# Minibinder designs against a bacterial GNAT-family protein

The target is a predicted N-acyltransferase of the GNAT family, from bacteria.

Target sequence: MWPEKDIEYVKLKDDHLGKHYGLFSNGNLVSVISLFETNNIVQFRKFATLQELQGKGYGSKLLTFAIKEAEKKGVRSFWCNARVNKIAFYKKFGLEVIEDPVIKDGMKYVKMNKNF

Starting binder sequence: DNYPYPEYIIVREYKFEGGKLTYIKVTIFFYDEKGKQVDKKIIEAKDLKELEEKLKPLAGEIFVEDAMAFAKMYILN

The predicted pose of the binder on its target:
């Protein structure tokens, strides 16, 4: 199995229901994202880039690709539960905070959403 | 071998029936050095064995072992 310690990754109960995207650079998996669609609404989860490769645009490329694929399919809404320190990053892709922060396991999260 | 594509994106989907894997779809989008999508391949299989057999001929374009590791992610653990 691909080393999990290089990507913060948690197995989800419904992983078999999703579309799972992997960006490979020079043959190596460098970024992942998982999309779960219901009624033309997509939640994305498990968005991660290898720690030593962060800040080089891989995550941005993969997220942009996933958003465009959802738009082509006629998805109306594209959203996630974001850590509060990632709000500025997701805003660059057109997501906006739509709910007050919540605390789970000691970490603050906000729901962020993009409408097409 | 010469690998013509510096980047590719693999999208995978599966179906389970009665807790058993019965369908895998793998779509591969290839990009050139300028970031332009230049090719797309779709591979369908009924299980991981058939998927690997269908990916092996692509060894000149992708690293098949790493693609299979990605395809197995989340379904064997």
């Amino acid at each position: 199995m691909w080393p999990e310690k290089d990507i913060e990754y948690v197995k989800l109960k419904d992983d078999h229901l999703g579309k799972h995207y992997g960006l490979f650079s020079n043959g190596n998996l460098v970024s992942v994202i998982s999309l779960f669609e219901t009624n033309n609404i997509v939640q994305f989860r498990k968005f991660a880039t290898l720690q030593e490769l962060q800040g080089k645009g891989y995550g941005s490329k993969l997220l942009t690709f996933a958003i465009k694929e959802a738009e082509k399919k006629g998805v109306r809404s594209f959203w996630c539960n974001a850590r509060v320190n990632k709000i500025a990053f997701y805003k660059k892709f057109g997501l906006e905070v739509i709910e007050d922060p919540v605390i789970k396991d000691g970490m603050k999260y906000v729901k962020m959403n993009k409408n097409f | 071998d010469n690998y013509p594509y510096p980047e590719y994106i693999i999208v995978r989907e599966y179906k389970f029936e009665g807790g058993k894997l019965t369908y895998i779809k793998v779509t591969i989008f290839f990009y050139d050095e300028k970031g332009k999508q230049v090719d797309k391949k779709i591979i369908e299989a009924k299980d991981l064995k058939e998927l690997e057999e269908k990916l092996k001929p692509l060894a000149g374009e992708i690293f098949v072992e790493d693609a299979m590791a990605f395809a197995k992610m989340y379904i064997l653990n």

All structures and binding effects described here are computed rather than measured.

1. With D1S, Y31F and D66A, the binder is predicted to grip the target more tightly than the starting design does. Binder Y31 only grazes target K61 and F65, whereas F31 rests against F65. Position 66 loses a negative charge near target F24, and position 1 has no steady contact before or after. Less polar side chains plausibly suit these aromatic target residues, but no single substitution can be given the credit. All three are carried forward.

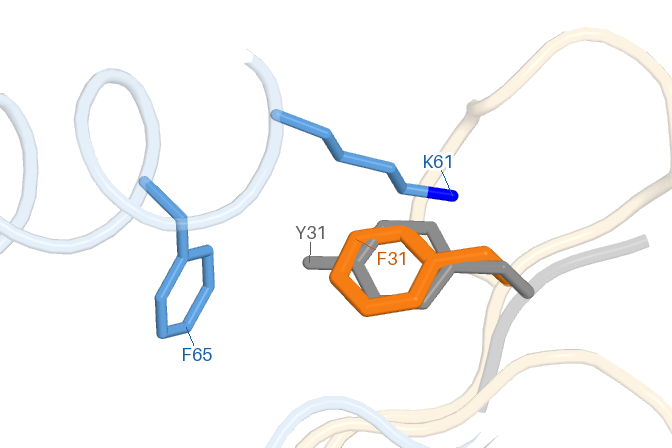
Y31F beside target K61 and F65, with the old side chain in gray, the new one in orange and target residues in blue. These views use one predicted model apiece and draw its polar contacts as dashes; the discussion ignores those that don't recur across predictions.

2. I9K, A66V and L76W together seem to hurt predicted binding badly relative to design 1, and are dropped. Binder I9, in the first strand, sits against target L23, L62 and F65, and K9 puts a charge in the same hydrophobic patch. The cost of burying it is a likely cause, though it is not tested alone. Added packing of binder V66 against target F24, and of binder W76 against target E8 and K11, does not rescue the design.

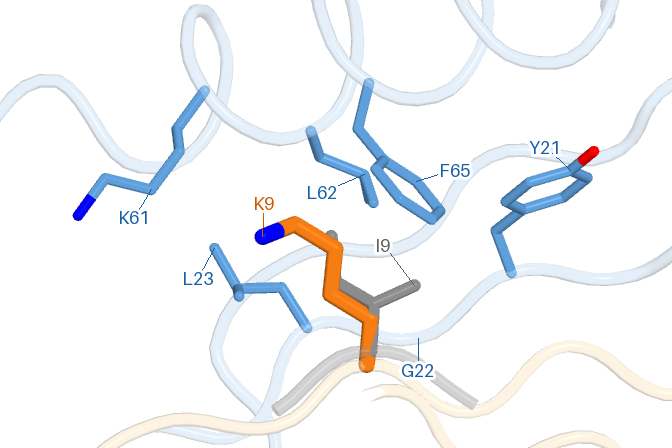
I9K with target L23, L62, F65 and nearby residues.

3. For V11L, F16S and A67M, the prediction is weaker binding than design 1, which remains the best design so far. Binder L11 keeps its contact with target Y21 and adds K19, while S16 gives up the contact that F16 makes with target H16. Binder M67, like the alanine before it, only brushes target F24. Either the lost ring or the extra bulk at 11 or 67 could be responsible.

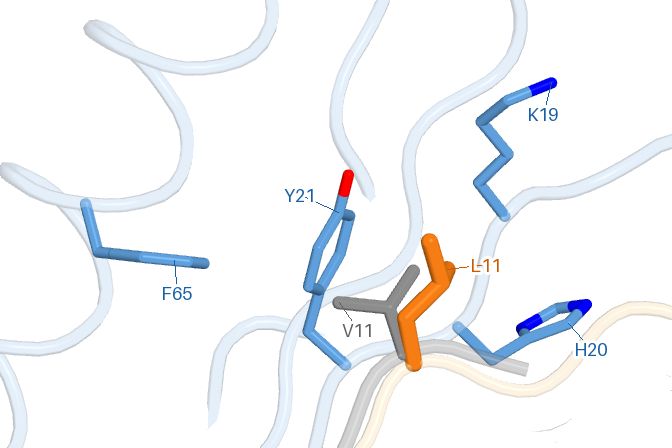
V11L near target K19, H20, Y21 and F65.

4. Once Y3E, F29L and L76F are made, the binder is expected to hold the target more loosely than design 1 does. Binder position 3 loses a light contact with target N26, and position 76 has no steady partner either way. In the second strand, binder L29 still meets target F65, but leucine may be a poor replacement for ring-to-ring packing. The effects cannot be separated, and none of the substitutions is kept.

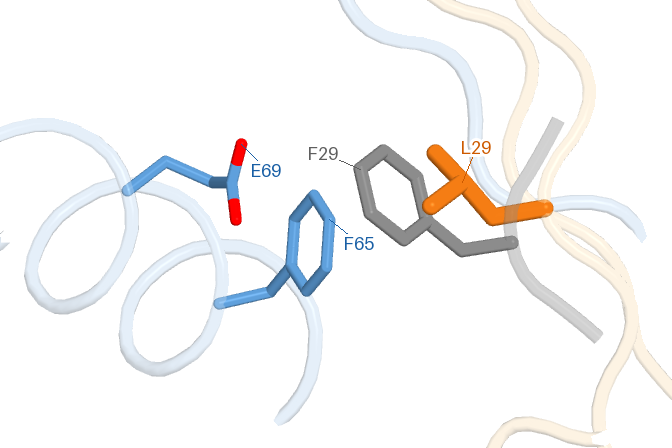
F29L beside target F65 and E69.

5. R12Y alone seems to help predicted binding relative to design 1. The backbone hydrogen bond between binder position 12 and target H20 persists. Tyrosine does not take over the arginine's packing against H20, but binder Y14 now lies against that histidine, while binder Y74 loses contact with target D15 and K46. These shifts do not clearly explain the gain. R12Y is carried forward, making this the best design so far.

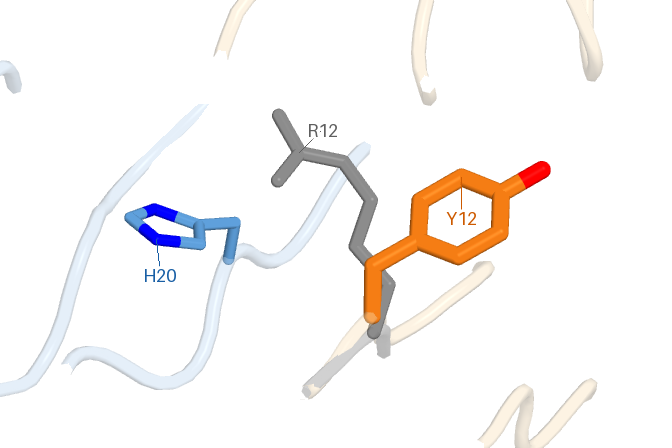
R12Y next to target H20.

6. Y3N, Y14P and F63N together seem not to matter for predicted binding, so design 5 stays in place. Binder N3 lacks the tyrosine's contacts with target N26 and G27, whereas binder N63 stays against G27 and adds a hydrogen bond to its backbone. Binder P14 still meets target H20. The loss and the gain may cancel, or each may be small.

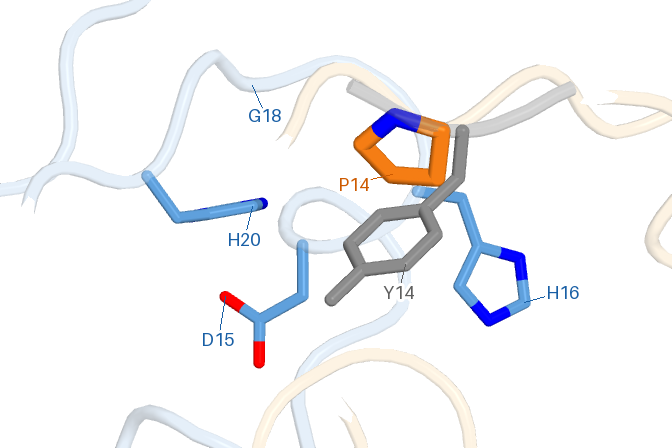
Y14P near target D15, H16, G18 and H20.

7. With S1E, P6D and E7M, the modelled grip is looser than that of design 5, and the set is dropped. In design 5, binder S1 hydrogen-bonds to target N26, a contact that E1 does not keep. Binder D6 preserves the backbone hydrogen bond to N26. Binder M7 reaches target L23 but loses target S25 and the salt bridge to target K61. The lost polar contacts or the new acidic side chains in the loop may contribute.

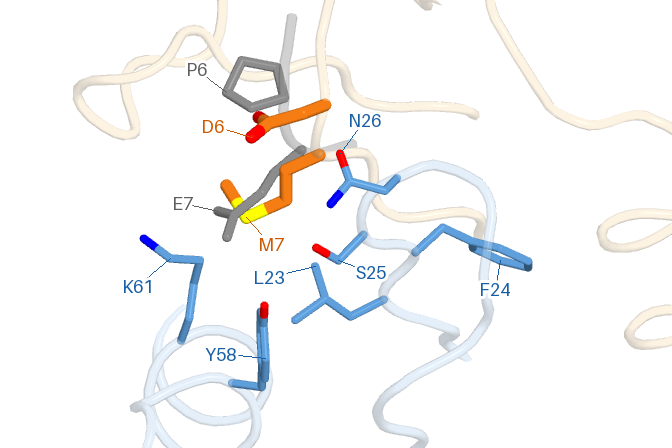
E7M and P6D with target L23, S25, N26, K61 and their neighbours.

8. E7M by itself is computed to be binding-neutral against design 5 and is not kept. Methionine cannot form the glutamate's salt bridge with target K61, but it still lies against target S25 and K61 and adds L23. Hydrophobic contact may compensate, or the salt bridge may be worth little. This suggests that the decline in design 7 involves S1E or P6D, alone or in combination.

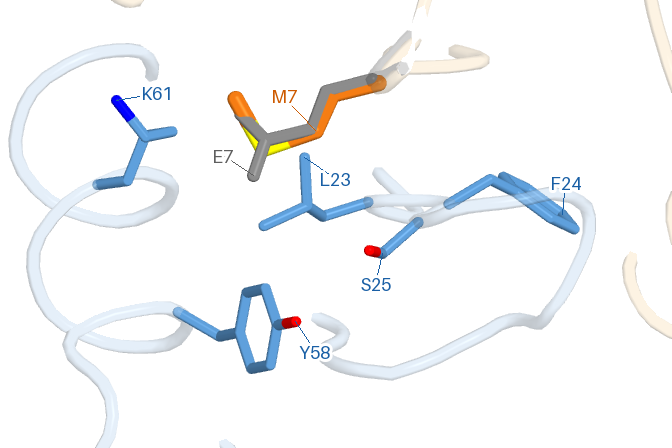
E7M near target L23, S25, Y58 and K61.

9. For F70E, the prediction is binding much like that of design 5, which is retained. Binder F70, on the second helix, spreads across target H20, Y21, G22, F24, L29 and V32, and E70 keeps only L29. Elsewhere, binder Y12 gains packing against target H20, and binder Y14 moves from target H20 to H16. It is unclear whether this offsets the missing ring, but a broad contact need not be an essential one.

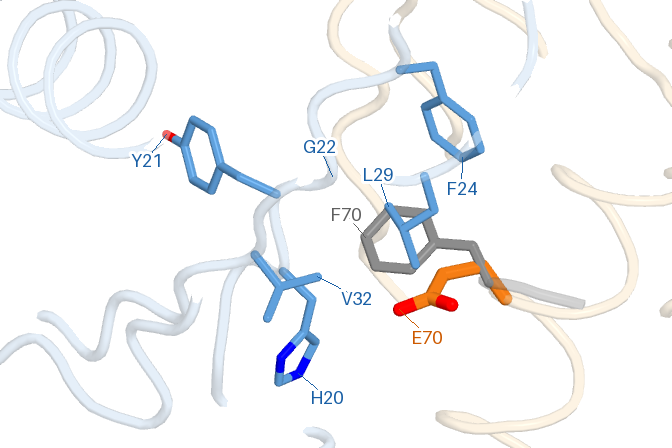
F70E with target H20, Y21, G22, F24, L29 and V32.

10. Once E7K is made, the binder is expected to grip about as tightly as design 5 does. The salt bridge to target K61 gives way to a pair of nearby positive charges, and the packing against target S25 and K61 disappears. Flexible lysines may ease the repulsion by turning toward water. Together with design 8, this suggests that the salt bridge contributes little. The substitution is not carried forward.

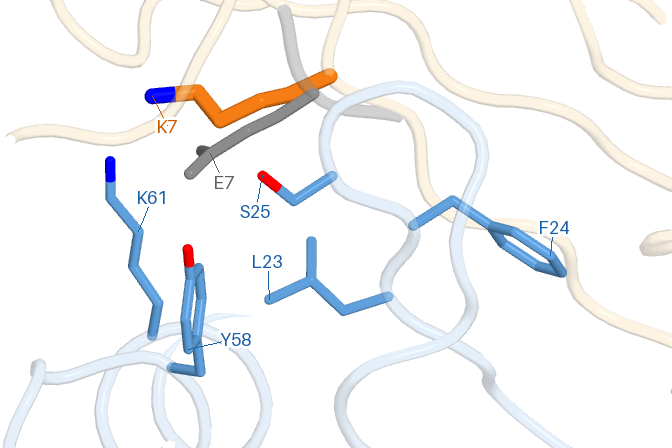
E7K near target L23, S25, Y58 and K61.

11. I9W seems to hurt predicted binding severely compared with design 5, and is dropped. Tryptophan keeps the isoleucine's contacts with target L23, L62 and F65 and adds K61. However, binder Y3 loses its packing against target N26 and G27, and binder F63 also leaves G27, while binder M73 picks up target L29. The large ring probably overfills the site and shifts the binder. Alongside design 2, this points to a need for both moderate size and hydrophobicity.

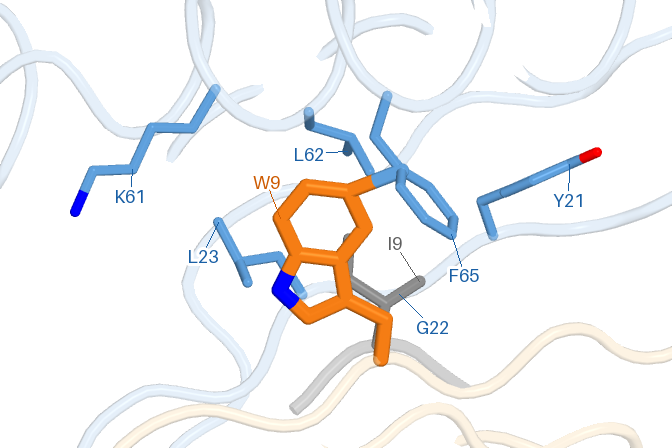
I9W among target L23, K61, L62 and F65.

12. For S1E, E7M and A67S, the prediction is much weaker binding than design 5, so none is kept. Binder E1 loses the serine's hydrogen bond to target N26, and binder Y3 also slips off N26. Binder M7 lies against target L23 instead of S25 and K61. Binder position 67 remains at the edge of target F24. Because E7M alone is neutral and design 7 falls less far, suspicion rests on A67S, although it is not isolated.

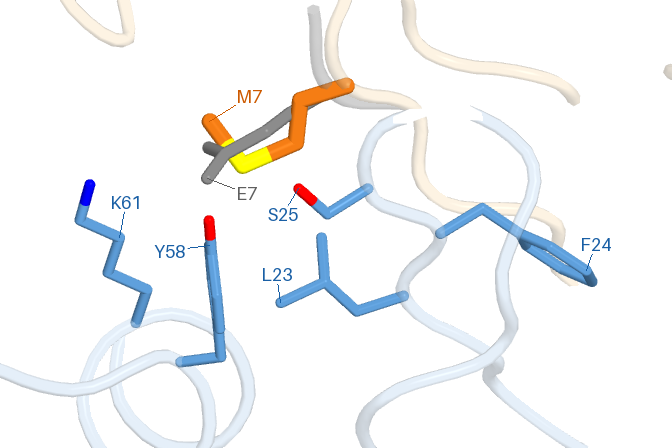
E7M with target L23, F24, S25, Y58 and K61.

13. With Y8I, A66G and F70Y, the modelled grip about matches that of design 5, which stays the best design so far. Binder I8 keeps both the backbone hydrogen bond and the packing with target F24, while binder G66 only skims that ring. Binder Y70 hydrogen-bonds to the backbone of target Y21 but no longer rests on target H20 or F24. The new bond may balance the lost packing, or these positions may simply be tolerant.

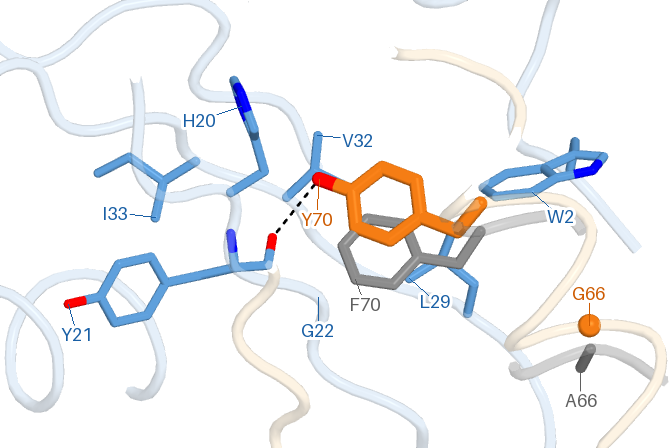
F70Y and A66G with target H20, Y21, G22, L29, V32 and nearby residues.

14. A67E alone seems to hurt predicted binding greatly relative to design 5, and is dropped. Both alanine and glutamate make only marginal contact with target F24, so direct contacts do not explain the fall. Elsewhere, binder Y3 loses target N26 and G27, and binder F70 loses target H20. Alanine may let the second helix seat closely against the rest of the binder, an inference that also fits the poorer designs carrying methionine or serine here.

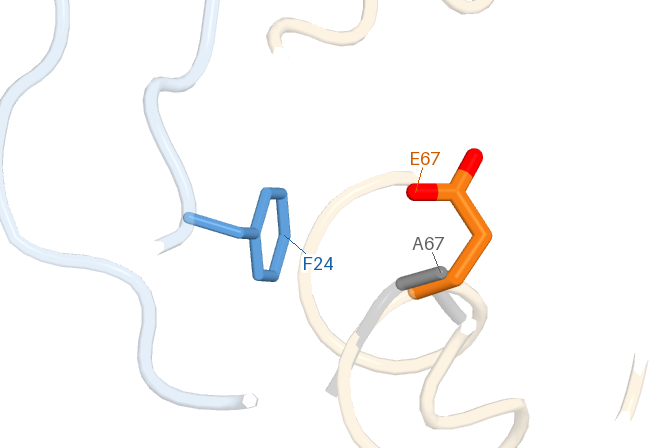
A67E beside target F24.

15. P6G seems not to matter for predicted binding compared with design 5, and is not kept. Glycine makes the same backbone hydrogen bond with target N26 as proline does. That bond needs no side chain, and the rigidity of proline appears dispensable in this binder loop.

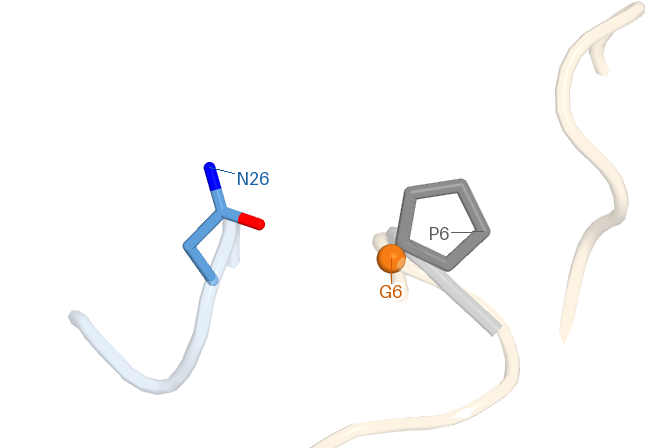
P6G next to target N26.

16. Once P6L is made, the binder is expected to hold the target about as tightly as design 5 does. The backbone hydrogen bond to target N26 again survives, although binder Y3 no longer lies against target N26 and G27. Losing those Y3 contacts is therefore unlikely to explain the large falls in designs 11 and 14 by itself. Proline is retained.

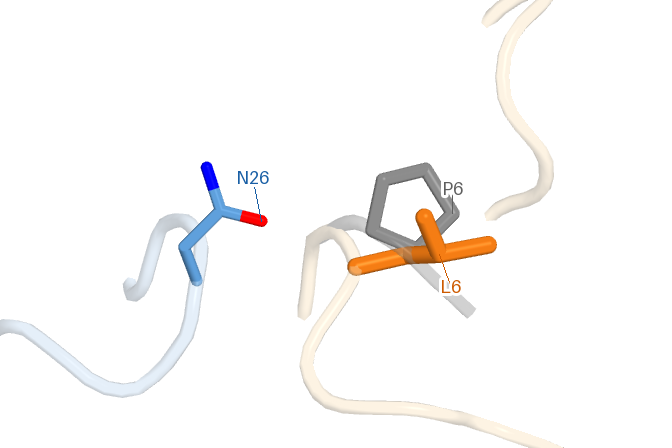
P6L next to target N26.

The best design overall is design 5. It carries D1S, R12Y, Y31F and D66A, has a confidently modelled interface, and is predicted to bind far better than the starting design.

Final binder sequence: SNYPYPEYIIVYEYKFEGGKLTYIKVTIFFFDEKGKQVDKKIIEAKDLKELEEKLKPLAGEIFVEAAMAFAKMYILN

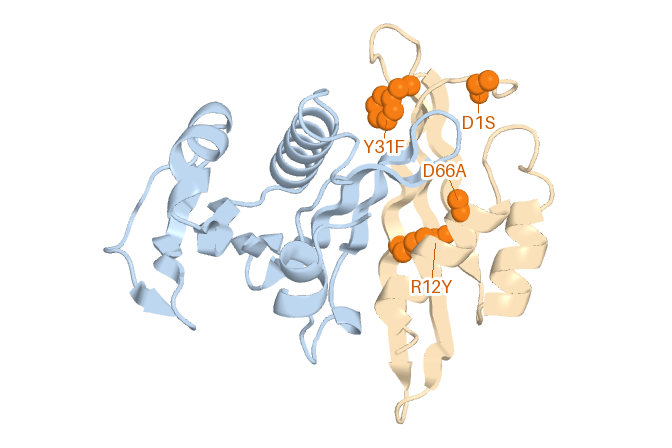
The whole final complex, with the target in pale blue, the binder in pale orange and the side chains that differ from the start as orange spheres.

Against this target, the predictions favor a binder whose first strand pairs with a target strand, through backbone hydrogen bonds from binder positions 8, 10 and 12 to target F24, G22 and H20. The clearest side-chain preferences are at binder positions 9 and 67. Position 9 is best served by a medium-sized hydrophobic residue, here isoleucine, against target L23, L62 and F65. Position 67 favors alanine, despite its minimal contact with the target.

The predictions also favor tyrosine over arginine at binder position 12. Evidence from grouped substitutions, which is less certain, supports phenylalanines at binder 29 and 31 against target F65, binder F16 against target H16, binder A66 against target F24, and binder S1 near target N26. Binder positions 6, 7 and 70 are more forgiving: single substitutions there leave predicted binding about unchanged, even when a salt bridge or broad aromatic packing is lost. The main things to avoid are a bulky ring at binder position 9, glutamate at 67, and probably a charge at 9 or other larger or more polar side chains at 67.